User: How can a nanobody cover hydrophobic side chains on helices and strands while satisfying the charged and polar groups around them? That is the problem at this site on an ester cyclase from Streptomyces albus.

Target: MNDRRFSDLDESVQDELTYNDKVLTRQEYADMIAADIKAVPDLRFDAHLLLTDDDIVACRLWFDCTPTGTLFGQTPTGRRISFGEHVFYRFRAGRIAQVWSLIDRDAVATQLTG

Starting nanobody: QVQLVEYGGGSVQAGGYLRLSCVASGSLDNVLEMGWYRQAPGKERELVASITNDGITKYADSVKGRFTISRDNAKNTVYLQMNSLKPEDTAVYYCAALKHGYFLRYYWGQGTQVTVSS

Predicted complex (target, then binder):
């Protein structure tokens, strides 16, 4: 699953990109995503809102999962949680060049301890 | 994995009409927008029309009032009705789907040729 999913990354993501204003390589971006997937093997999400303008895409994601590993600095507790993410993508030559991601980390922390 | 197959391309005289269709298959969860792009020889690929899963449409200025995008969710199909065709509409037309998997990605069809003769 992981190997097949990341084989398309060079067609979709620039060699280097910014993620929340920090420069990452394509592989560092992939590694970050893979770590999140590992922490939440039952991850489900819906994209609710899509806005597009030229090379910018903005969307809202809604997540539902039961973490089994550390997620956003929070230790798993066996609780099922749900939380939102707002994300902006800028594309360059058809590939992701910038990502701005804001995740509701307070919602995650509250639900895991709650 | 999203697979897109275009149908309905061909040759017509100026002032004519064509209807393109694009059938989507595979993993269609979180496909947020589908649309049509075109590429003429020596030019960059450009947006023609798109439609979101909520039914919001966008059109390039050059096709407004002549082209109409629509979708049939039961058939996973997006249509482009092209009326009042002009020679400058000659291009390869590509179906596109914008899906959010672990990251946002465009999926593309193979393209279908549209040729408009004067």
């Amino acid at each position: 699953m992981n190997d097949r999913r990341f084989s398309d990354l060079d067609e979709s993501v620039q060699d280097e990109l910014t993620y929340n204003d920090k420069v990452l390589t394509r592989q560092e971006y992939a590694d970050m995503i893979a770590a999140d997937i590992k922490a939440v093997p039952d991850l489900r999400f819906d994209a609710h809102l899509l806005l597009t303008d030229d090379d910018i895409v903005a969307c809202r994601l809604w997540f539902d999962c039961t973490p089994t590993g550390t997620l956003f600095g929070q230790t798993p507790t066996g609780r099922r949680i749900s939380f939102g993410e707002h994300v902006f993508y800028r594309f360059r030559a058809g590939r992701i060049a910038q990502v701005w991601s804001l995740i509701d980390r307070d919602a995650v922390a509250t639900q895991l301890t709650g | 994995q999203v697979q897109l197959v275009e149908y309905g391309g061909g040759s017509v005289q100026a002032g004519g009409y064509l209807r393109l269709s694009c059938v989507a298959s595979g993993s269609l969860d979180n496909v947020l927008e589908m649309g049509w792009y075109r590429q003429a020889p020596g030019k960059e690929r450009e947006l023609v029309a798109s439609i979101t899963n909520d039914g919001i449409t966008k059109y390039a200025d050059s096709v407004k009032g002549r082209f109409t995008i629509s979708r049939d969710n039961a058939k996973n199909t997006v249509y482009l009705q092209m009326n009042s065709l002009k020679p400058e509409d000659t291009a390869v037309y590509y179906c596109a789907a914008l899906k959010h998997g672990y990251f946002l990605r465009y999926y593309w069809g193979q393209g279908t040729q549209v040729t408009v003769s004067s």

Reply: It has to match both shape and chemistry. All structures and binding outcomes here are computational estimates, not measurements. Mutations are always in the binder, numbered sequentially rather than by an antibody scheme.

User: The first step combines L32->E in CDR1 with Y102->Q and F103->Y in CDR3. What happens?

Reply: L32 touches target A47 and L50, Y102 touches target I33 and I37, and F103 nestles among target L9, S12, Y29, I33 and I96. Computed binding drops sharply, with no reliable pose. Making these hydrophobic contacts more polar is probably costly.

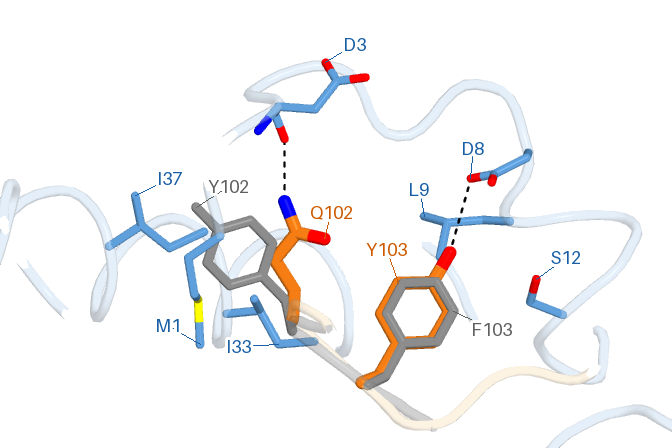
F103->Y and Y102->Q near target L9, I33 and I37, with old side chains gray, new ones orange and target residues blue. Here and below, any dashes link polar atoms that lie close in one sampled model; a bond that most other predictions lack is treated as absent in the text.

User: What about F103->H with R105->H, where R105 forms a salt bridge to target D8?

Reply: The pair is predicted to destabilize the complex. H103 keeps only target L9, while H105 trades the salt bridge for a hydrogen bond to target S12. Either loss could matter.

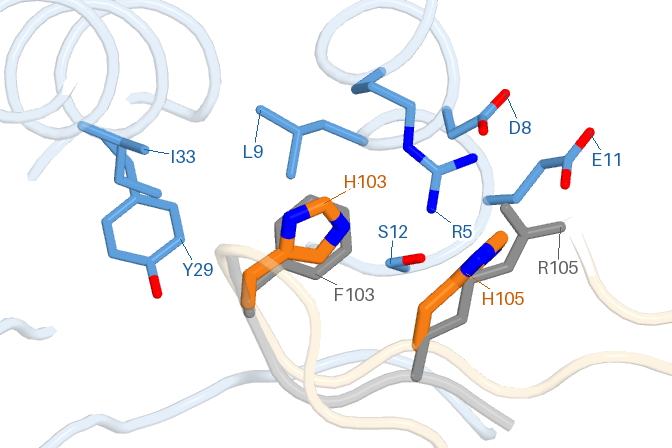
F103->H and R105->H beside target D8, L9 and S12.

User: And Y102->K with F103->Y, replacing both rings that face target I33?

Reply: Computed binding goes down. K102 retains only target I37, and Y103 lacks the contacts with target Y29 and I96, suggesting poorer hydrophobic coverage.

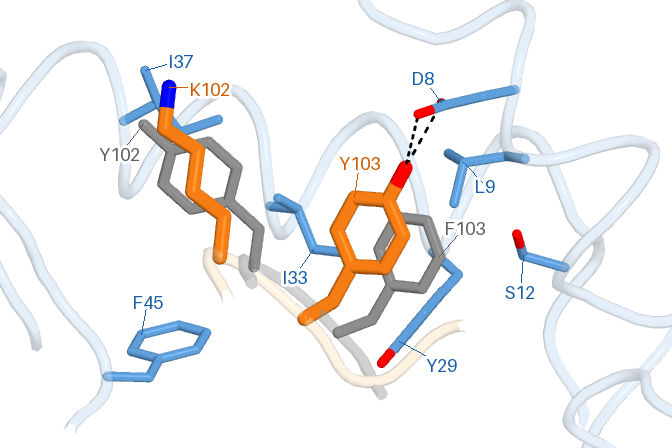
F103->Y and Y102->K near target Y29, I33 and I37.

User: In CDR3, L98 touches target L50 and V57, and L104 touches target V57, Y89 and F91. How do L98->K and L104->R fare?

Reply: They are predicted to destabilize the complex greatly, and no dependable pose emerges. Burying charges against this nonpolar strand surface is the likely cost.

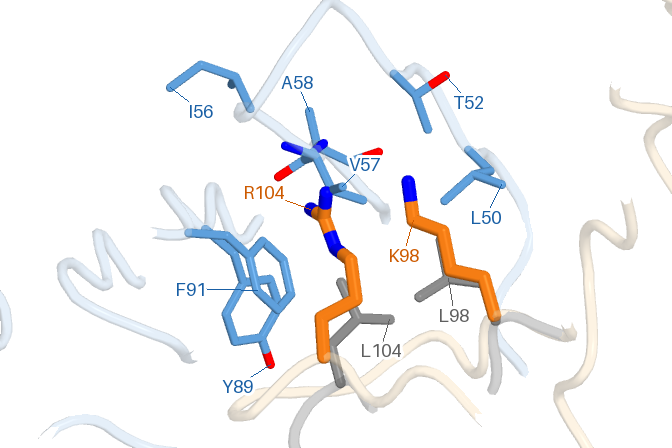
L104->R and L98->K, overlaid on the earlier pose, near target L50, V57 and Y89.

User: Suppose F103->G removes the ring beside target L9, and R105->I replaces the partner of target D8?

Reply: Computed binding falls steeply, leaving the pose uncertain. Glycine offers no side chain to bury and may loosen the loop, while isoleucine cannot form a salt bridge.

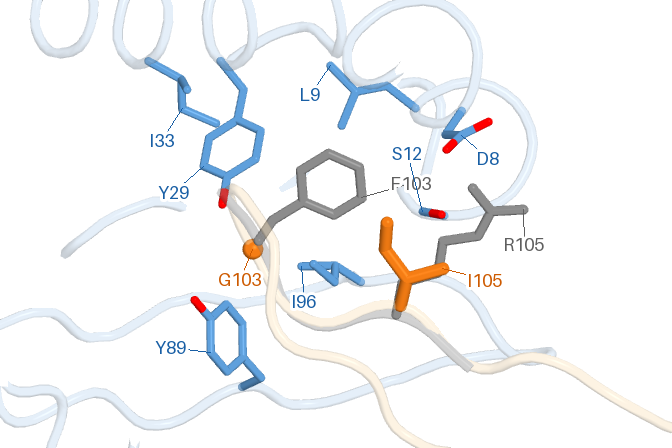
F103->G and R105->I near target D8, L9 and I33.

User: What if L104->W, at the contact with target Y89 and F91, accompanies R105->H, opposite target D8?

Reply: Strong destabilization of the complex is predicted. Without a trustworthy pose, crowding by tryptophan and loss of charge pairing remain guesses.

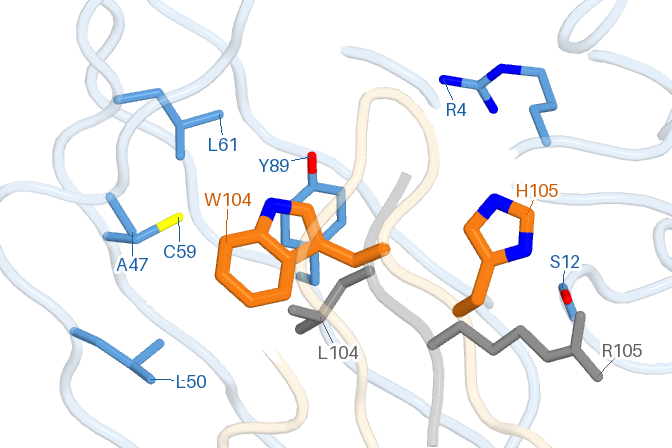
L104->W and R105->H with target S12, L61 and Y89.

User: H100 in CDR3 touches target L61 and hydrogen-bonds to target Y89. How about H100->Y, plus L98->I beside target L50 and V57?

Reply: Computed binding goes up, making this the incumbent. The pose shifts: Y100 lies against target F45, L50, V57 and C59, I98 has no persistent contact, and the framework reaches target A93 and G94. The larger ring may cover the strands better, though neither mutation is tested alone.

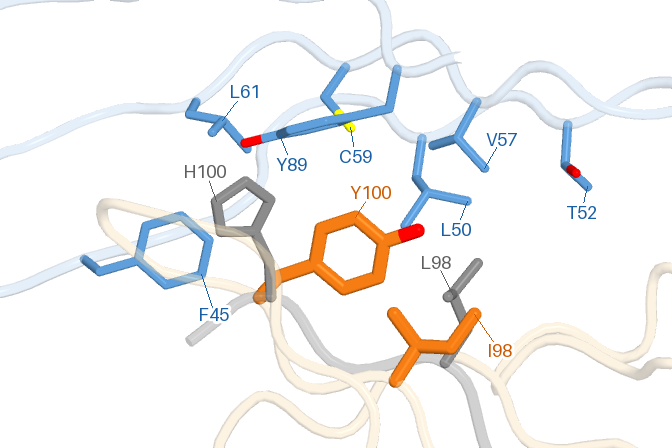
H100->Y and L98->I near target F45, L50, V57 and C59.

User: What follows from K58->N in CDR2, with I98->L and G101->D in CDR3?

Reply: K58 hydrogen-bonds to target T52 and the backbone of target D54, I98 is disengaged, and G101 grazes target F45, L61 and F63. This step is predicted to stabilize the complex and becomes the incumbent. In another shifted pose, N58 touches target T52, L98 regains target V57, and D101 forms a salt bridge with target R5. That charge pair plausibly helps, but its share is unresolved.

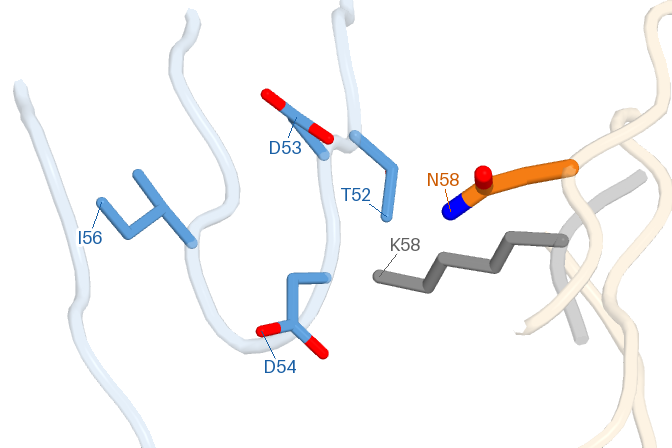
K58->N beside target T52, D53 and D54.

User: Y100 now rests on target F45, L61 and F63. What about Y100->F, with N58->K and D101->G reverting the partners of target T52 and R5?

Reply: Computed binding plunges. The binder moves, K58 hydrogen-bonds to target T52, and F100 meets target F45, L61 and Y89. G101 cannot pair with target R5, a possible cause alongside the missing tyrosine hydroxyl.

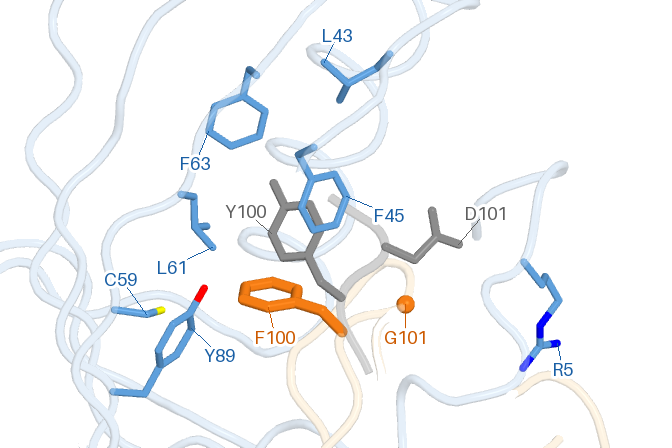
Y100->F and D101->G near target R5, F45 and L61.

User: E33 in CDR1 hydrogen-bonds to target T52, and R105 to target S12 and the target backbone at R5 and D8. What do E33->F and R105->M do?

Reply: They are predicted to destabilize the complex severely. F33 still touches target T52, while M105 only brushes target D8 and S12. Nonpolar contact apparently cannot replace those hydrogen bonds.

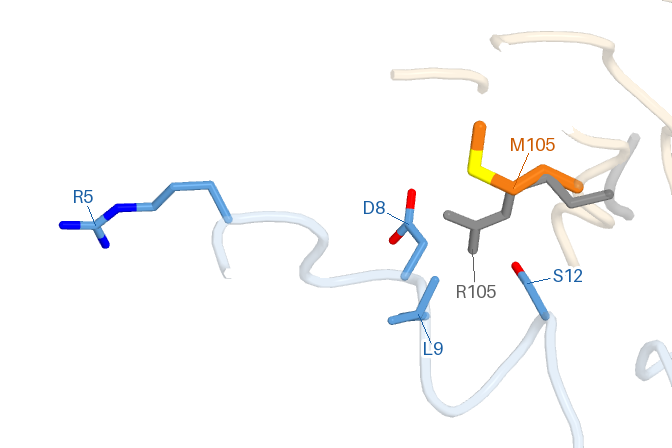
R105->M beside target R5, D8 and S12.

User: In CDR2, S50 skims target T52 and I56 has no lasting contact. What about S50->T and I56->S?

Reply: Computed binding rises, and both pass into the incumbent. Neither residue gains contacts, although binder N58 now reaches target D53. The contacts do not clearly explain the gain.

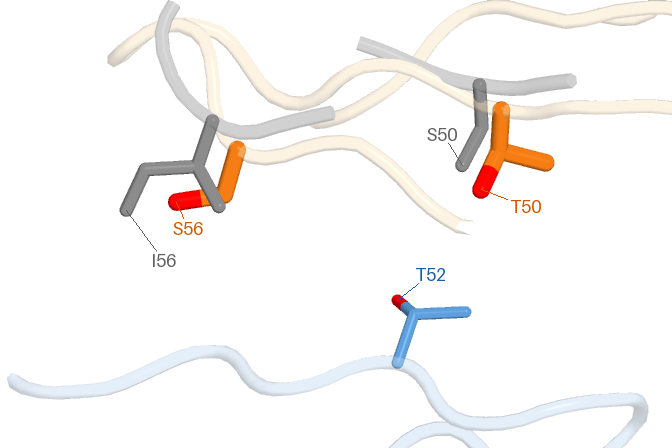
S50->T and I56->S near target T52.

User: How does the site take L98->M, Y100->W and L104->F?

Reply: L98 touches target V57, Y100 covers target F45, L61 and F63, and L104 meets target Y89. Computed binding is essentially unchanged, so the incumbent stays. M98 adds target L50, W100 adds target L43, and F104 adds target C59 and L61. Losses elsewhere, including binder L32 against target L50, may offset these gains.

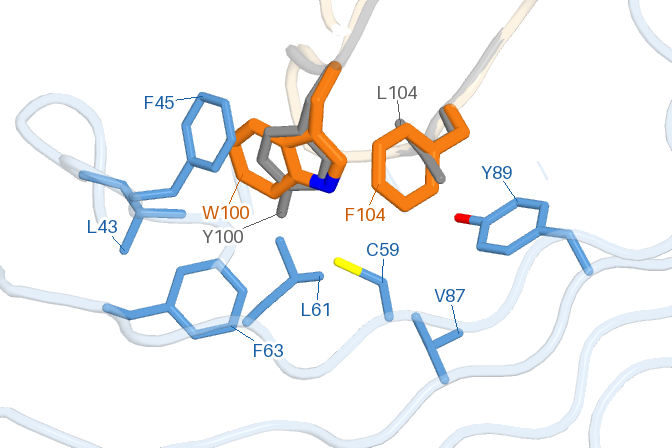
L104->F and Y100->W among target L43, F45, L61 and Y89.

User: And L104->K, against target Y89, with Y107->E, at a CDR3 position lacking a consistent contact?

Reply: Computed binding goes far down, with no credible pose. A charge at binder position 104 again looks unsuitable, though Y107->E may also disturb the loop.

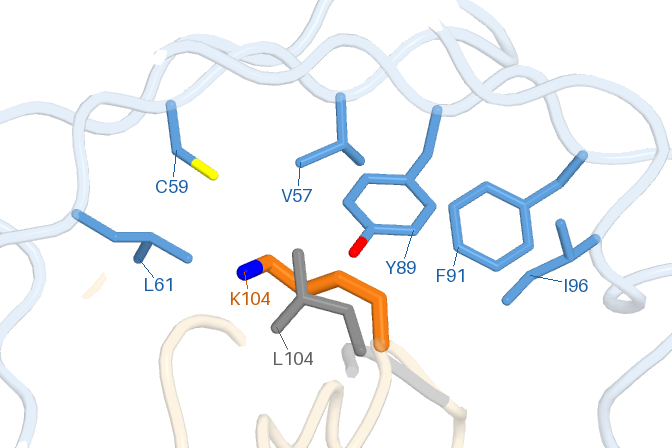
L104->K near target V57, Y89 and F91.

User: N58 touches target T52 and D53 and hydrogen-bonds to the target backbone at D54. What about N58->F, with D101->T opposite target R5?

Reply: The prediction is a much less stable complex. F58 keeps only target D53, and T101 disengages. Losing the hydrogen bond and salt bridge probably outweighs new packing elsewhere.

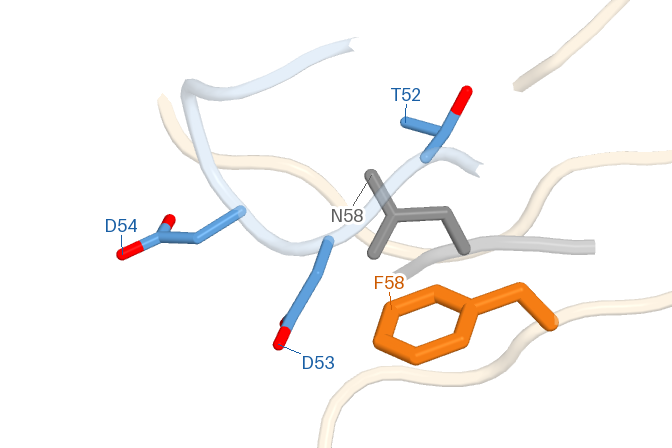
N58->F beside target T52, D53 and D54.

User: Consider N58->S, L98->N and L104->I, where the old residues meet target D54, V57 and Y89, respectively.

Reply: Computed binding declines heavily, and the pose is unresolved. Serine may be too short, asparagine too polar, or isoleucine wrongly branched; their effects cannot be separated.

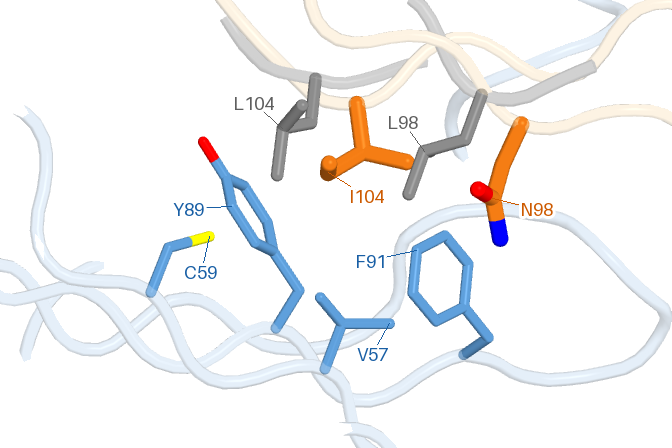
L104->I and L98->N near target V57, C59 and Y89.

User: What about T50->Q, at the edge of target T52, with N58->L, at the hydrogen bond to target D54?

Reply: This step is predicted to destabilize the complex. Q50 only grazes target T52 and D54. L58 still touches target T52 and D53 but loses the hydrogen bond, which may contribute.

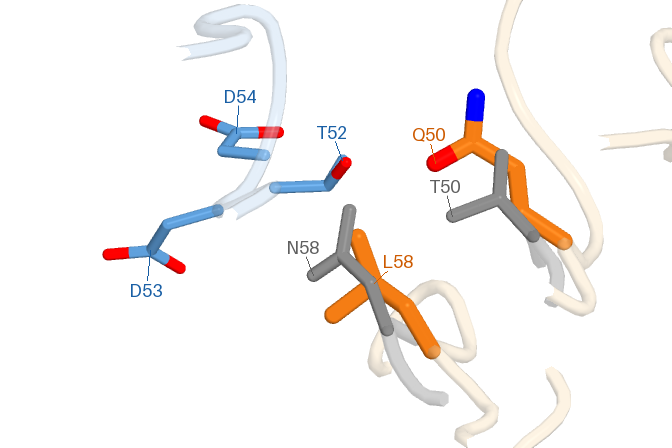
N58->L and T50->Q beside target T52, D53 and D54.

User: Which design comes out best, and what does this target want?

Reply: The best carries S50->T, I56->S, K58->N, H100->Y and G101->D, with computed binding far above the start.

Final nanobody: QVQLVEYGGGSVQAGGYLRLSCVASGSLDNVLEMGWYRQAPGKERELVATITNDGSTNYADSVKGRFTISRDNAKNTVYLQMNSLKPEDTAVYYCAALKYDYFLRYYWGQGTQVTVSS

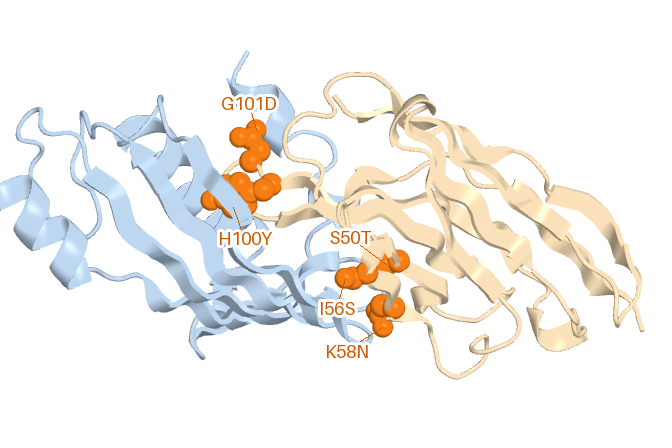
The whole final complex, with the target pale blue, the binder pale orange and side chains that differ from the start as orange spheres.

The predictions favor a hydrophobic CDR3 center: L98 on target V57, Y100 on target F45, L61 and F63, Y102 on target I37 and L43, F103 among target L9, Y29, I33 and I96, and L104 on target Y89. Binder L32 extends this patch, and M98, W100 and F104 are tolerated together in the binder.

Around that center, they favor specific polar partners: D101 for target R5, R105 for target S12 and nearby backbone, E33 for target T52, and N58 for the target backbone at D54.

They disfavor charges at binder positions 98 and 104, smaller or more polar replacements for F103, and nonpolar replacements for the hydrogen-bonding rim. Because every step combines mutations, each single-position preference remains an inference.